# Designing a nanobody against the sulfur reduction protein DsrE

The target was DsrE, a small protein from a family associated with microbial sulfur metabolism.

Target sequence: MSDLKLVLHVSEADRWHAALGNLVNLTALDDVPDVRVVANGSAVYVLQGEHDQLSHMAKAAAKGVVFQVCQNSLKAHDIPEKALPEWAATVPNGVLALAEAQQGGFAYIKP

Starting nanobody (VHH) sequence: DVQLQASGGGSVQAGGSLRLSCVASQNVESFFWMGWYRQVPGSQRERVALIHKEDTYYAGSVEGRFTISRDNAKNSIYLQMNNLKPEDSAVYYCRAFSRGLYWGQGTQVTVSS

The two are predicted to dock like this:
Amino acid sequence: MSDLKLVLHVSEADRWHAALGNLVNLTALDDVPDVRVVANGSAVYVLQGEHDQLSHMAKAAAKGVVFQVCQNSLKAHDIPEKALPEWAATVPNGVLALAEAQQGGFAYIKP
Amino acid sequence: DVQLQASGGGSVQAGGSLRLSCVASQNVESFFWMGWYRQVPGSQRERVALIHKEDTYYAGSVEGRFTISRDNAKNSIYLQMNNLKPEDSAVYYCRAFSRGLYWGQGTQVTVSS
Repeated sequence: MSDLKLVLHVSEADRWHAALGNLVNLTALDDVPDVRVVANGSAVYVLQGEHDQLSHMAKAAAKGVVFQVCQNSLKAHDIPEKALPEWAATVPNGVLALAEAQQGGFAYIKP
Repeated sequence: DVQLQASGGGSVQAGGSLRLSCVASQNVESFFWMGWYRQVPGSQRERVALIHKEDTYYAGSVEGRFTISRDNAKNSIYLQMNNLKPEDSAVYYCRAFSRGLYWGQGTQVTVSS
């Protein structure tokens, strides 16, 4: 695993295709960086149910990618936390999670 | 709610070995993954090793020297650290993940030249 630390910020549902392309490439490296994904806004809609994008996210999570989902965004969209997959954690505020990650040395990436 | 207790740290000369243990307050199979992190004062916590089901992942700086393992019967994960170097000196933390992120208390490892 690499010394690099990345936090990907996905705030819109239609940006997951780009974010997943990044995750596939990053997790295929010989030296996989420490990757965190923070989802807020409409991006949180995609983190429920069963579909191909969610399957790809699960594969990334199994390689240690941490998915953090904004509770405020879930509430705003009437999505219960129990609808999320087991590999997705919640955080009270996605913006604060992004700030805390950057204070922890994670480089900010907006796909 | 979830408690993780790390132990097994200590002082050792370079080339020596230590084994860290982390006991969970619940079944370790209930976590999506578990792992070990380390922190040198004034630096960020760095990922050392992860375990998910049968798959293990290691930082390049410890590959071949460290081994993470899981014992479901003892609700524990371990970090076997061989051929220790002074740059391995740090506080080591265990971590668990399943819908939440949980940290254990740190255990100090000191490797002298």

The site included the target's N-terminus, a helix end around A61 and A62, strand residues such as R36 and V66, and a loop containing E86 and W87. The nanobody met it with framework residues as well as its binding loops, CDR1, CDR2 and CDR3. Residues are numbered sequentially along each chain, not by an antibody scheme.

All structures and effects on binding came from a structure prediction model, so they are plausible estimates rather than measurements. Each candidate was built on the current lead, initially the starting nanobody, and compared with it.

## 1. G100->D

The CDR3 substitution G100->D gave higher predicted affinity, and this candidate became the current lead. Glycine had only grazed target A89, and aspartate found no lasting partner. Elsewhere, binder E46 gained a hydrogen bond and packing with target S2. Replacing a flexible glycine may have restrained the loop, but the contacts at position 100 did not explain the gain.

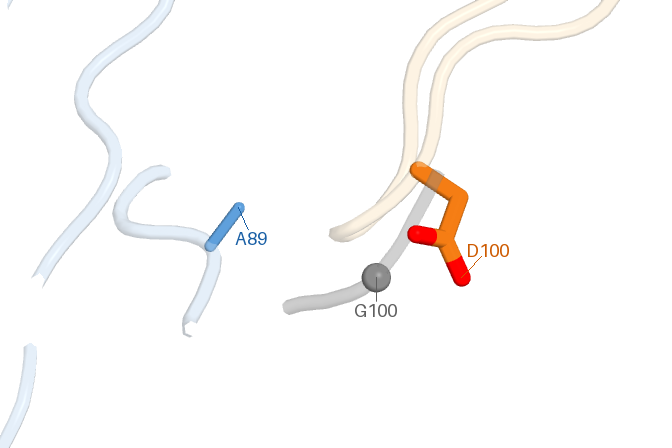
G100->D near target A89, with the old side chain in gray, the new one in orange and target residues in blue. Dashes in these pictures mark polar contacts in a single prediction; the description keeps to bonds found in a majority of the models.

## 2. W33->L + L101->S

Predicted affinity was far lower with W33->L + L101->S, and the pair was discarded. In CDR1, tryptophan had rested against target G64, whereas leucine lay against A62. In CDR3, the small, polar serine gave up leucine's hydrophobic contact with target V66. Binder E46 also lost its hold on target S2, and a salt bridge between binder R95 and target D34 disappeared. Either substitution could have been responsible.

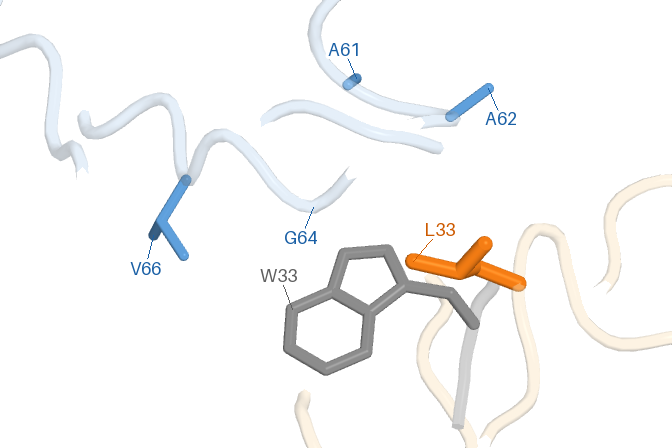
W33->L with target A61, A62, G64 and V66.

## 3. F32->W + R95->D

Combining F32->W + R95->D lowered predicted affinity sharply, so the current lead stayed. Binder F32, in CDR1, had nestled among target A61, A62, E86 and W87. Binder R95, in CDR3, had paired with target D34 while lying near the like-charged R36. The candidate could not be placed reliably on the target. Tryptophan may have fitted poorly, and aspartate may have been repelled by D34, but neither effect was isolated.

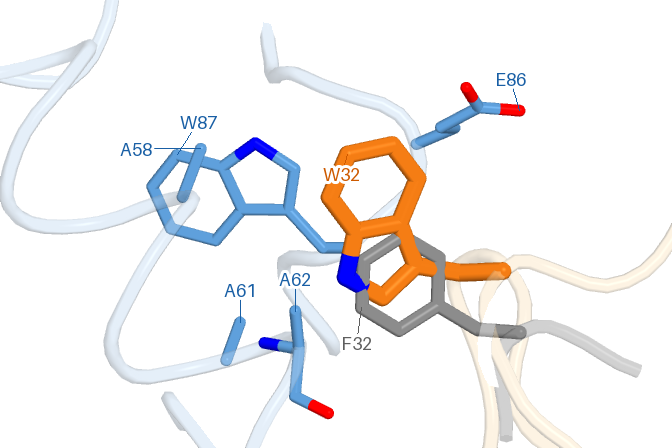
F32->W among target A58, A61, A62, E86 and W87.

## 4. R99->P

R99->P, in CDR3, was rejected with much lower predicted affinity. The arginine had hydrogen-bonded to the backbone of target P85 and A88 and leaned against E86. With proline, no dependable binding arrangement emerged. Proline cannot donate hydrogen bonds and tightly constrains the backbone, either of which could have spoiled the fit against this target loop.

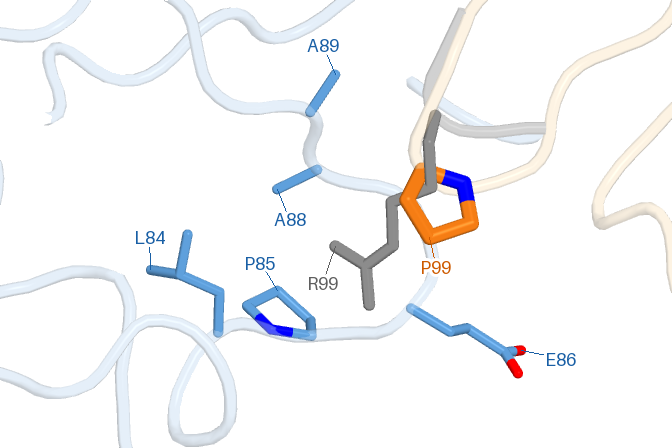
R99->P beside target L84, P85, E86, A88 and A89.

## 5. W33->I + Y57->R + F97->L

With W33->I + Y57->R + F97->L, predicted affinity was higher, and all three entered the current lead. Binder I33 only skimmed target A61, A62 and G64, where tryptophan had sat firmly against G64. In CDR2, R57 kept tyrosine's contact with target K63, despite their like charges, and also reached M1. In CDR3, L97 retained the hydrophobic contacts with target V66 and W87 but not with A89.

The nanobody also shifted. Its Q44 traded a hydrogen bond to target K5 for packing against G104, its R45 backbone bonded to K5, its R47 met target M1, and its E46 left target S2. The smaller side chains may have allowed a better seating, though no single substitution could be credited.

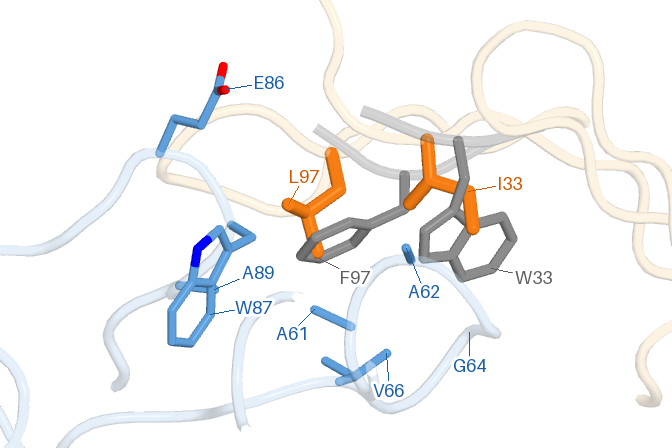
F97->L and W33->I with target A61, A62, G64, V66, W87 and A89.

## 6. F32->L + Y58->K

The candidate carrying F32->L + Y58->K had far lower predicted affinity and was dropped. Binder F32 had bridged the target's A61–A62 helix end and E86–W87 loop, while Y58, in CDR2, had made a main-chain hydrogen bond with target M1. The new complex was too uncertain to interpret. Lysine could in principle make the same backbone bond, which cast suspicion on the lost ring at position 32 without proving it responsible.

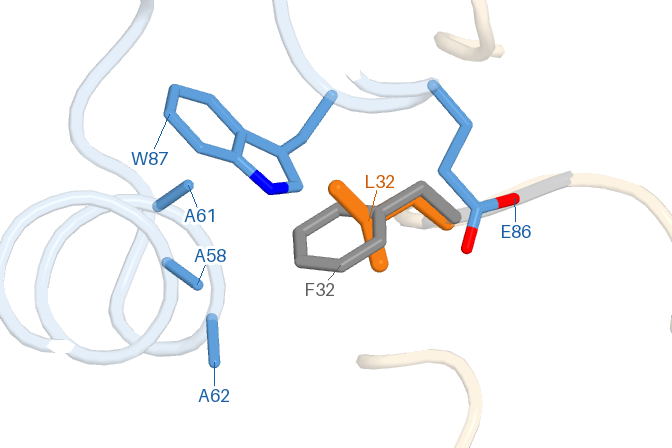
F32->L laid onto the earlier design's pose, with target A58, A61, A62, E86 and W87.

## 7. H52->L

On its own, H52->L made predicted affinity much lower and was not kept. This CDR2 histidine had pressed against target A62, whereas leucine only brushed A62 and G64. Binder R57 lost target K63, and binder L97 lost target W87. New contacts, from binder I33 to target G64 and from the binder R99 backbone to target T90, did not compensate. The flat histidine ring probably suited the helix end better than a branched side chain did.

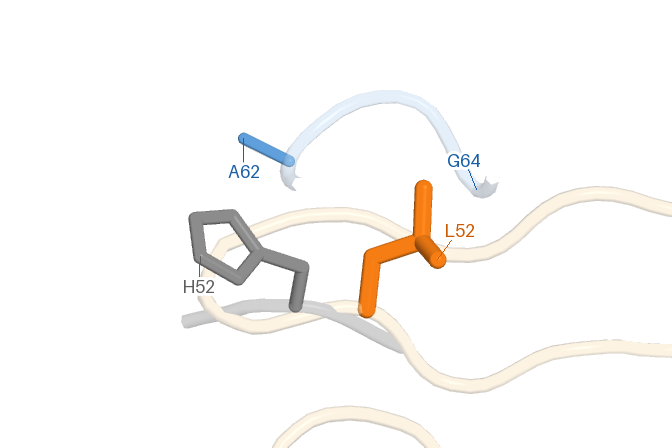
H52->L next to target A62 and G64.

## 8. F32->T

Predicted affinity fell steeply with F32->T, leaving the current lead in place. Phenylalanine had filled the space among target A61, A62, E86 and W87, and the threonine candidate had no trustworthy placement. Here the effect of position 32 was isolated. Together with the tryptophan and leucine candidates, it suggested a need for phenylalanine's particular size and shape.

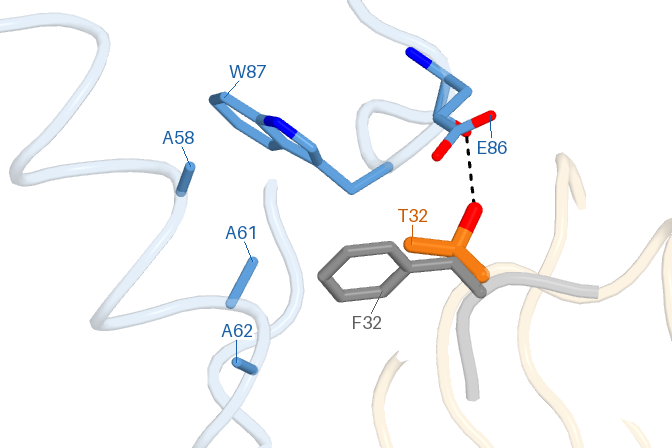
F32->T among target A58, A61, A62, E86 and W87.

## 9. Y58->F + L101->F

Y58->F + L101->F resulted in lower predicted affinity and was set aside. Binder F58 preserved the backbone bond with target M1. Binder F101 settled against target V66 and A89, which leucine had touched only lightly in the current lead, but binder R45 lost its backbone bond to target K5. Closer packing in one place may have come at a cost elsewhere.

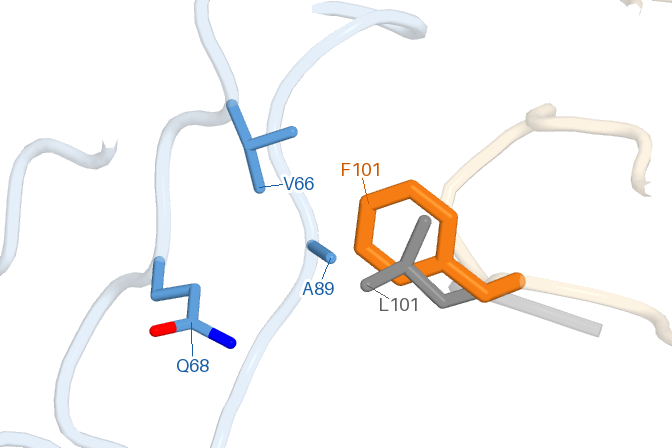
L101->F with target V66, Q68 and A89.

## 10. S30->D

S30->D left predicted affinity essentially unchanged and was not adopted. The CDR1 serine had made glancing contact with target E86, and aspartate made no consistent contact. The position seemed too peripheral for the added charge to matter.

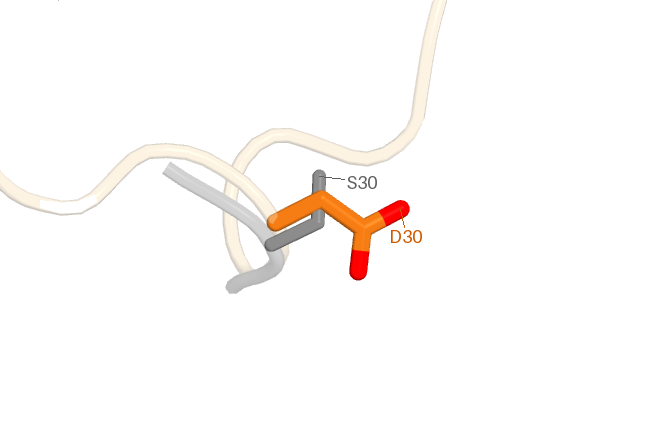
S30->D, with no target residue close enough to be drawn.

## 11. L50->G

Far lower predicted affinity followed L50->G, so leucine stayed. This CDR2 side chain had lain against target M1, and without it the nanobody's position became uncertain. Glycine removed a hydrophobic partner for the methionine and may also have loosened the binder's own structure.

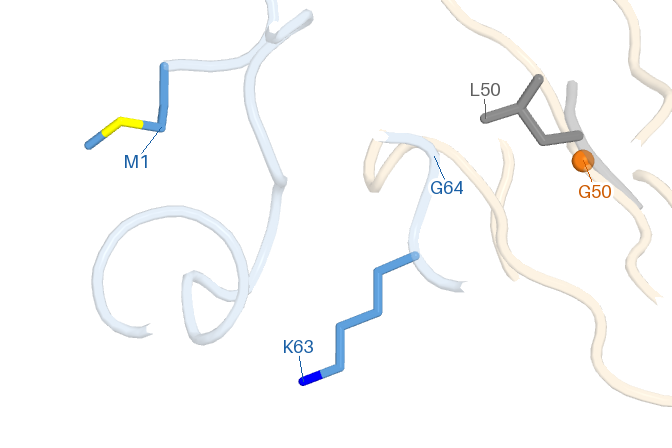
L50->G near target M1, K63 and G64.

## 12. Y58->F + L97->Q

For Y58->F + L97->Q, predicted affinity was much lower, and neither was retained. Binder F58 again kept the backbone bond to target M1. Binder Q97 exchanged leucine's packing against target V66 and W87 for a hydrogen bond to the W87 backbone, and binder R99 gained contact with target K82. A polar amide on a hydrophobic patch was the likelier cause, although Y58->F was never tested alone.

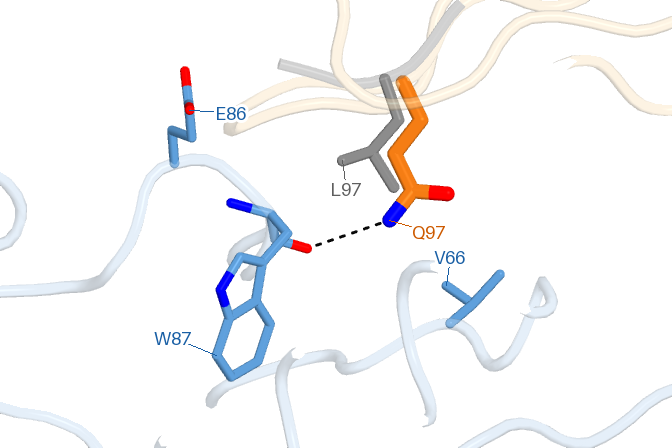
L97->Q with target V66, E86 and W87.

## 13. S30->K + R57->S + R99->Y

S30->K + R57->S + R99->Y lowered predicted affinity, and the current lead stood. Binder K30, like serine, scarcely reached target E86. Binder S57 lost target K63 and kept only a faint contact with M1. Binder Y99 lay against target P85 and E86 and preserved the main-chain bond with E86, but lost arginine's bond to the L84 backbone. The losses at either 57 or 99 could have contributed.

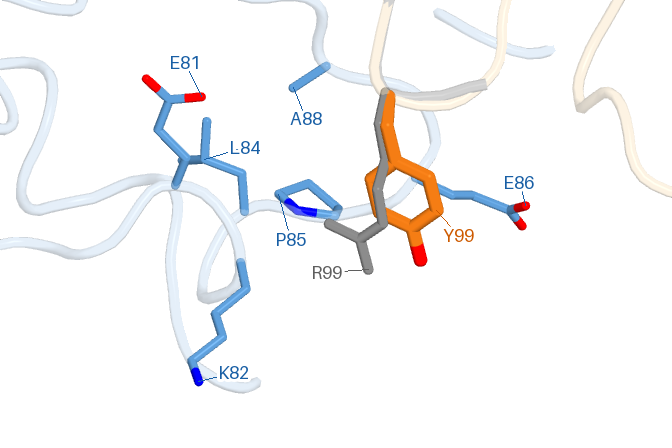
R99->Y beside target E81, K82, L84, P85, E86 and A88.

## 14. D100->R + L101->E

Predicted affinity was higher with D100->R + L101->E, which became the current lead. Both old residues had been only loosely engaged with the target. Now binder R100 formed a salt bridge with target E81 and a hydrogen bond to T90, while binder E101 formed a salt bridge with target R36. Binder R99 added a main-chain bond with target T90. Matching each target charge with its opposite plausibly explained the gain, though the two contributions could not be separated.

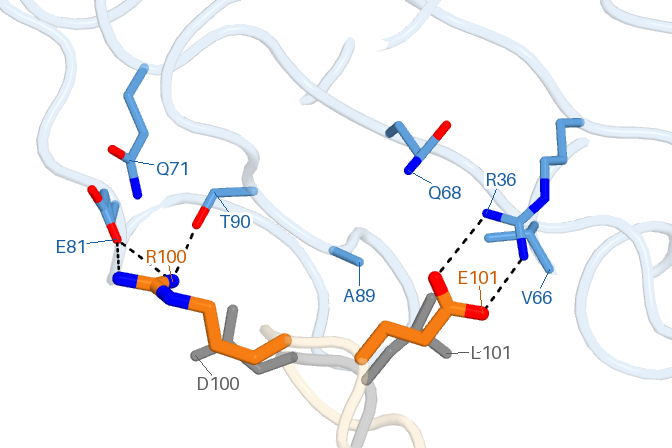
D100->R + L101->E with target R36, V66, Q68, E81, A89 and T90.

## 15. R99->I

R99->I gave lower predicted affinity and was not carried forward. Arginine had hydrogen-bonded to the backbone of target E81 and L84, made main-chain bonds with E86 and T90, and rested on E86. Isoleucine contacted E81 and still bonded to T90, but lost L84 and E86. The short, branched side chain apparently could not keep that target loop engaged.

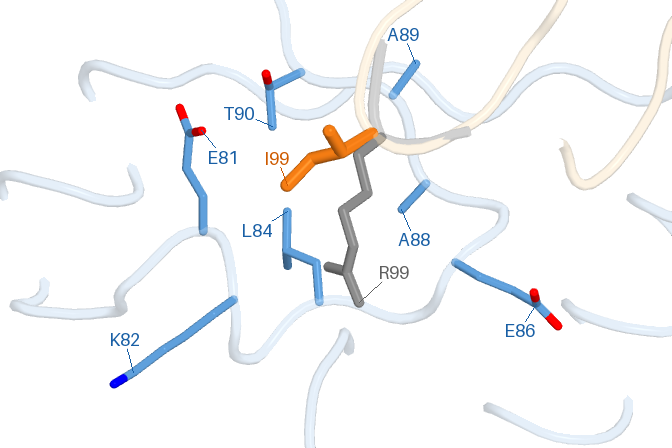
R99->I with target E81, L84, E86, A88 and T90.

## 16. S30->Y + S98->N + R99->Y

After S30->Y + S98->N + R99->Y, predicted affinity was about the same, and the current lead was kept. Binder positions 30 and 98 stayed at the fringe of target E86. Binder Y99 lost the bonds to target E81 and L84, but lay against P85 and E86 and kept the main-chain bonds with E86 and T90. Holding on to E86 may have distinguished tyrosine from isoleucine. This also pointed tentatively to R57->S as the liability in candidate 13.

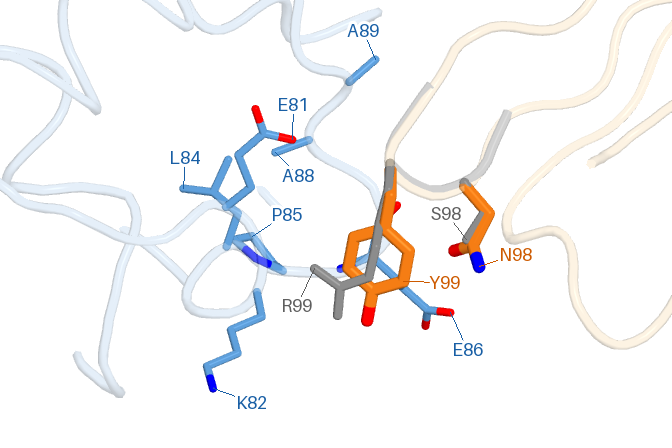
R99->Y and S98->N near target E81, L84, P85, E86 and A88.

## The final design

Candidate 14 was the best overall, with far higher predicted affinity than the starting nanobody and a confidently modelled interface. Relative to the start, it carried W33->I + Y57->R + F97->L + G100->R + L101->E, with position 100 having passed through aspartate.

Final sequence: DVQLQASGGGSVQAGGSLRLSCVASQNVESFFIMGWYRQVPGSQRERVALIHKEDTRYAGSVEGRFTISRDNAKNSIYLQMNNLKPEDSAVYYCRALSRREYWGQGTQVTVSS

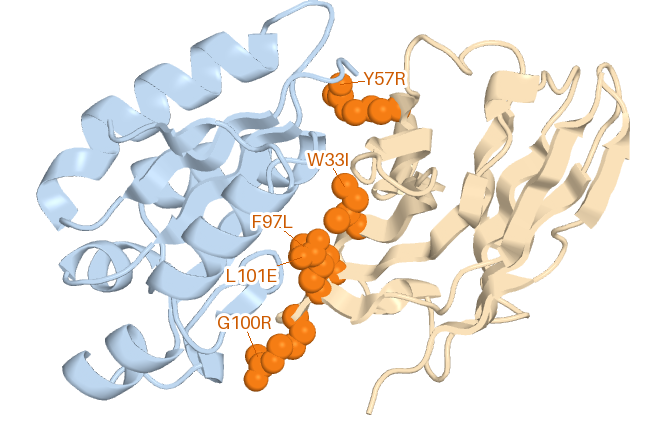
The final complex, with the target in pale blue, the binder in pale orange and side chains that differ from the start as orange spheres.

## What DsrE wanted from a binder

The predictions favored a closely fitted, largely hydrophobic center: binder F32 between the target's helix end and W87 loop, H52 against target A62, and a nonpolar residue such as L97 over target V66 and W87. Target M1 was held by binder L50, the long side chains of R47 and R57, and the backbone of Y58. Framework residues Q44 and R45 extended the interface to target G104 and K5.

In CDR3, they favored arginine at 99 along the target's E86 loop, with tyrosine apparently tolerated, and a positive residue at 100 together with a negative one at 101, facing target E81 and R36 respectively. Binder position 30 appeared permissive.

The predictions argued directly against threonine at binder position 32, glycine at 50, leucine at 52, and proline or isoleucine at 99. On the weaker evidence of combined substitutions, they also disfavored tryptophan or leucine at 32, serine at 57, aspartate at 95 and glutamine at 97.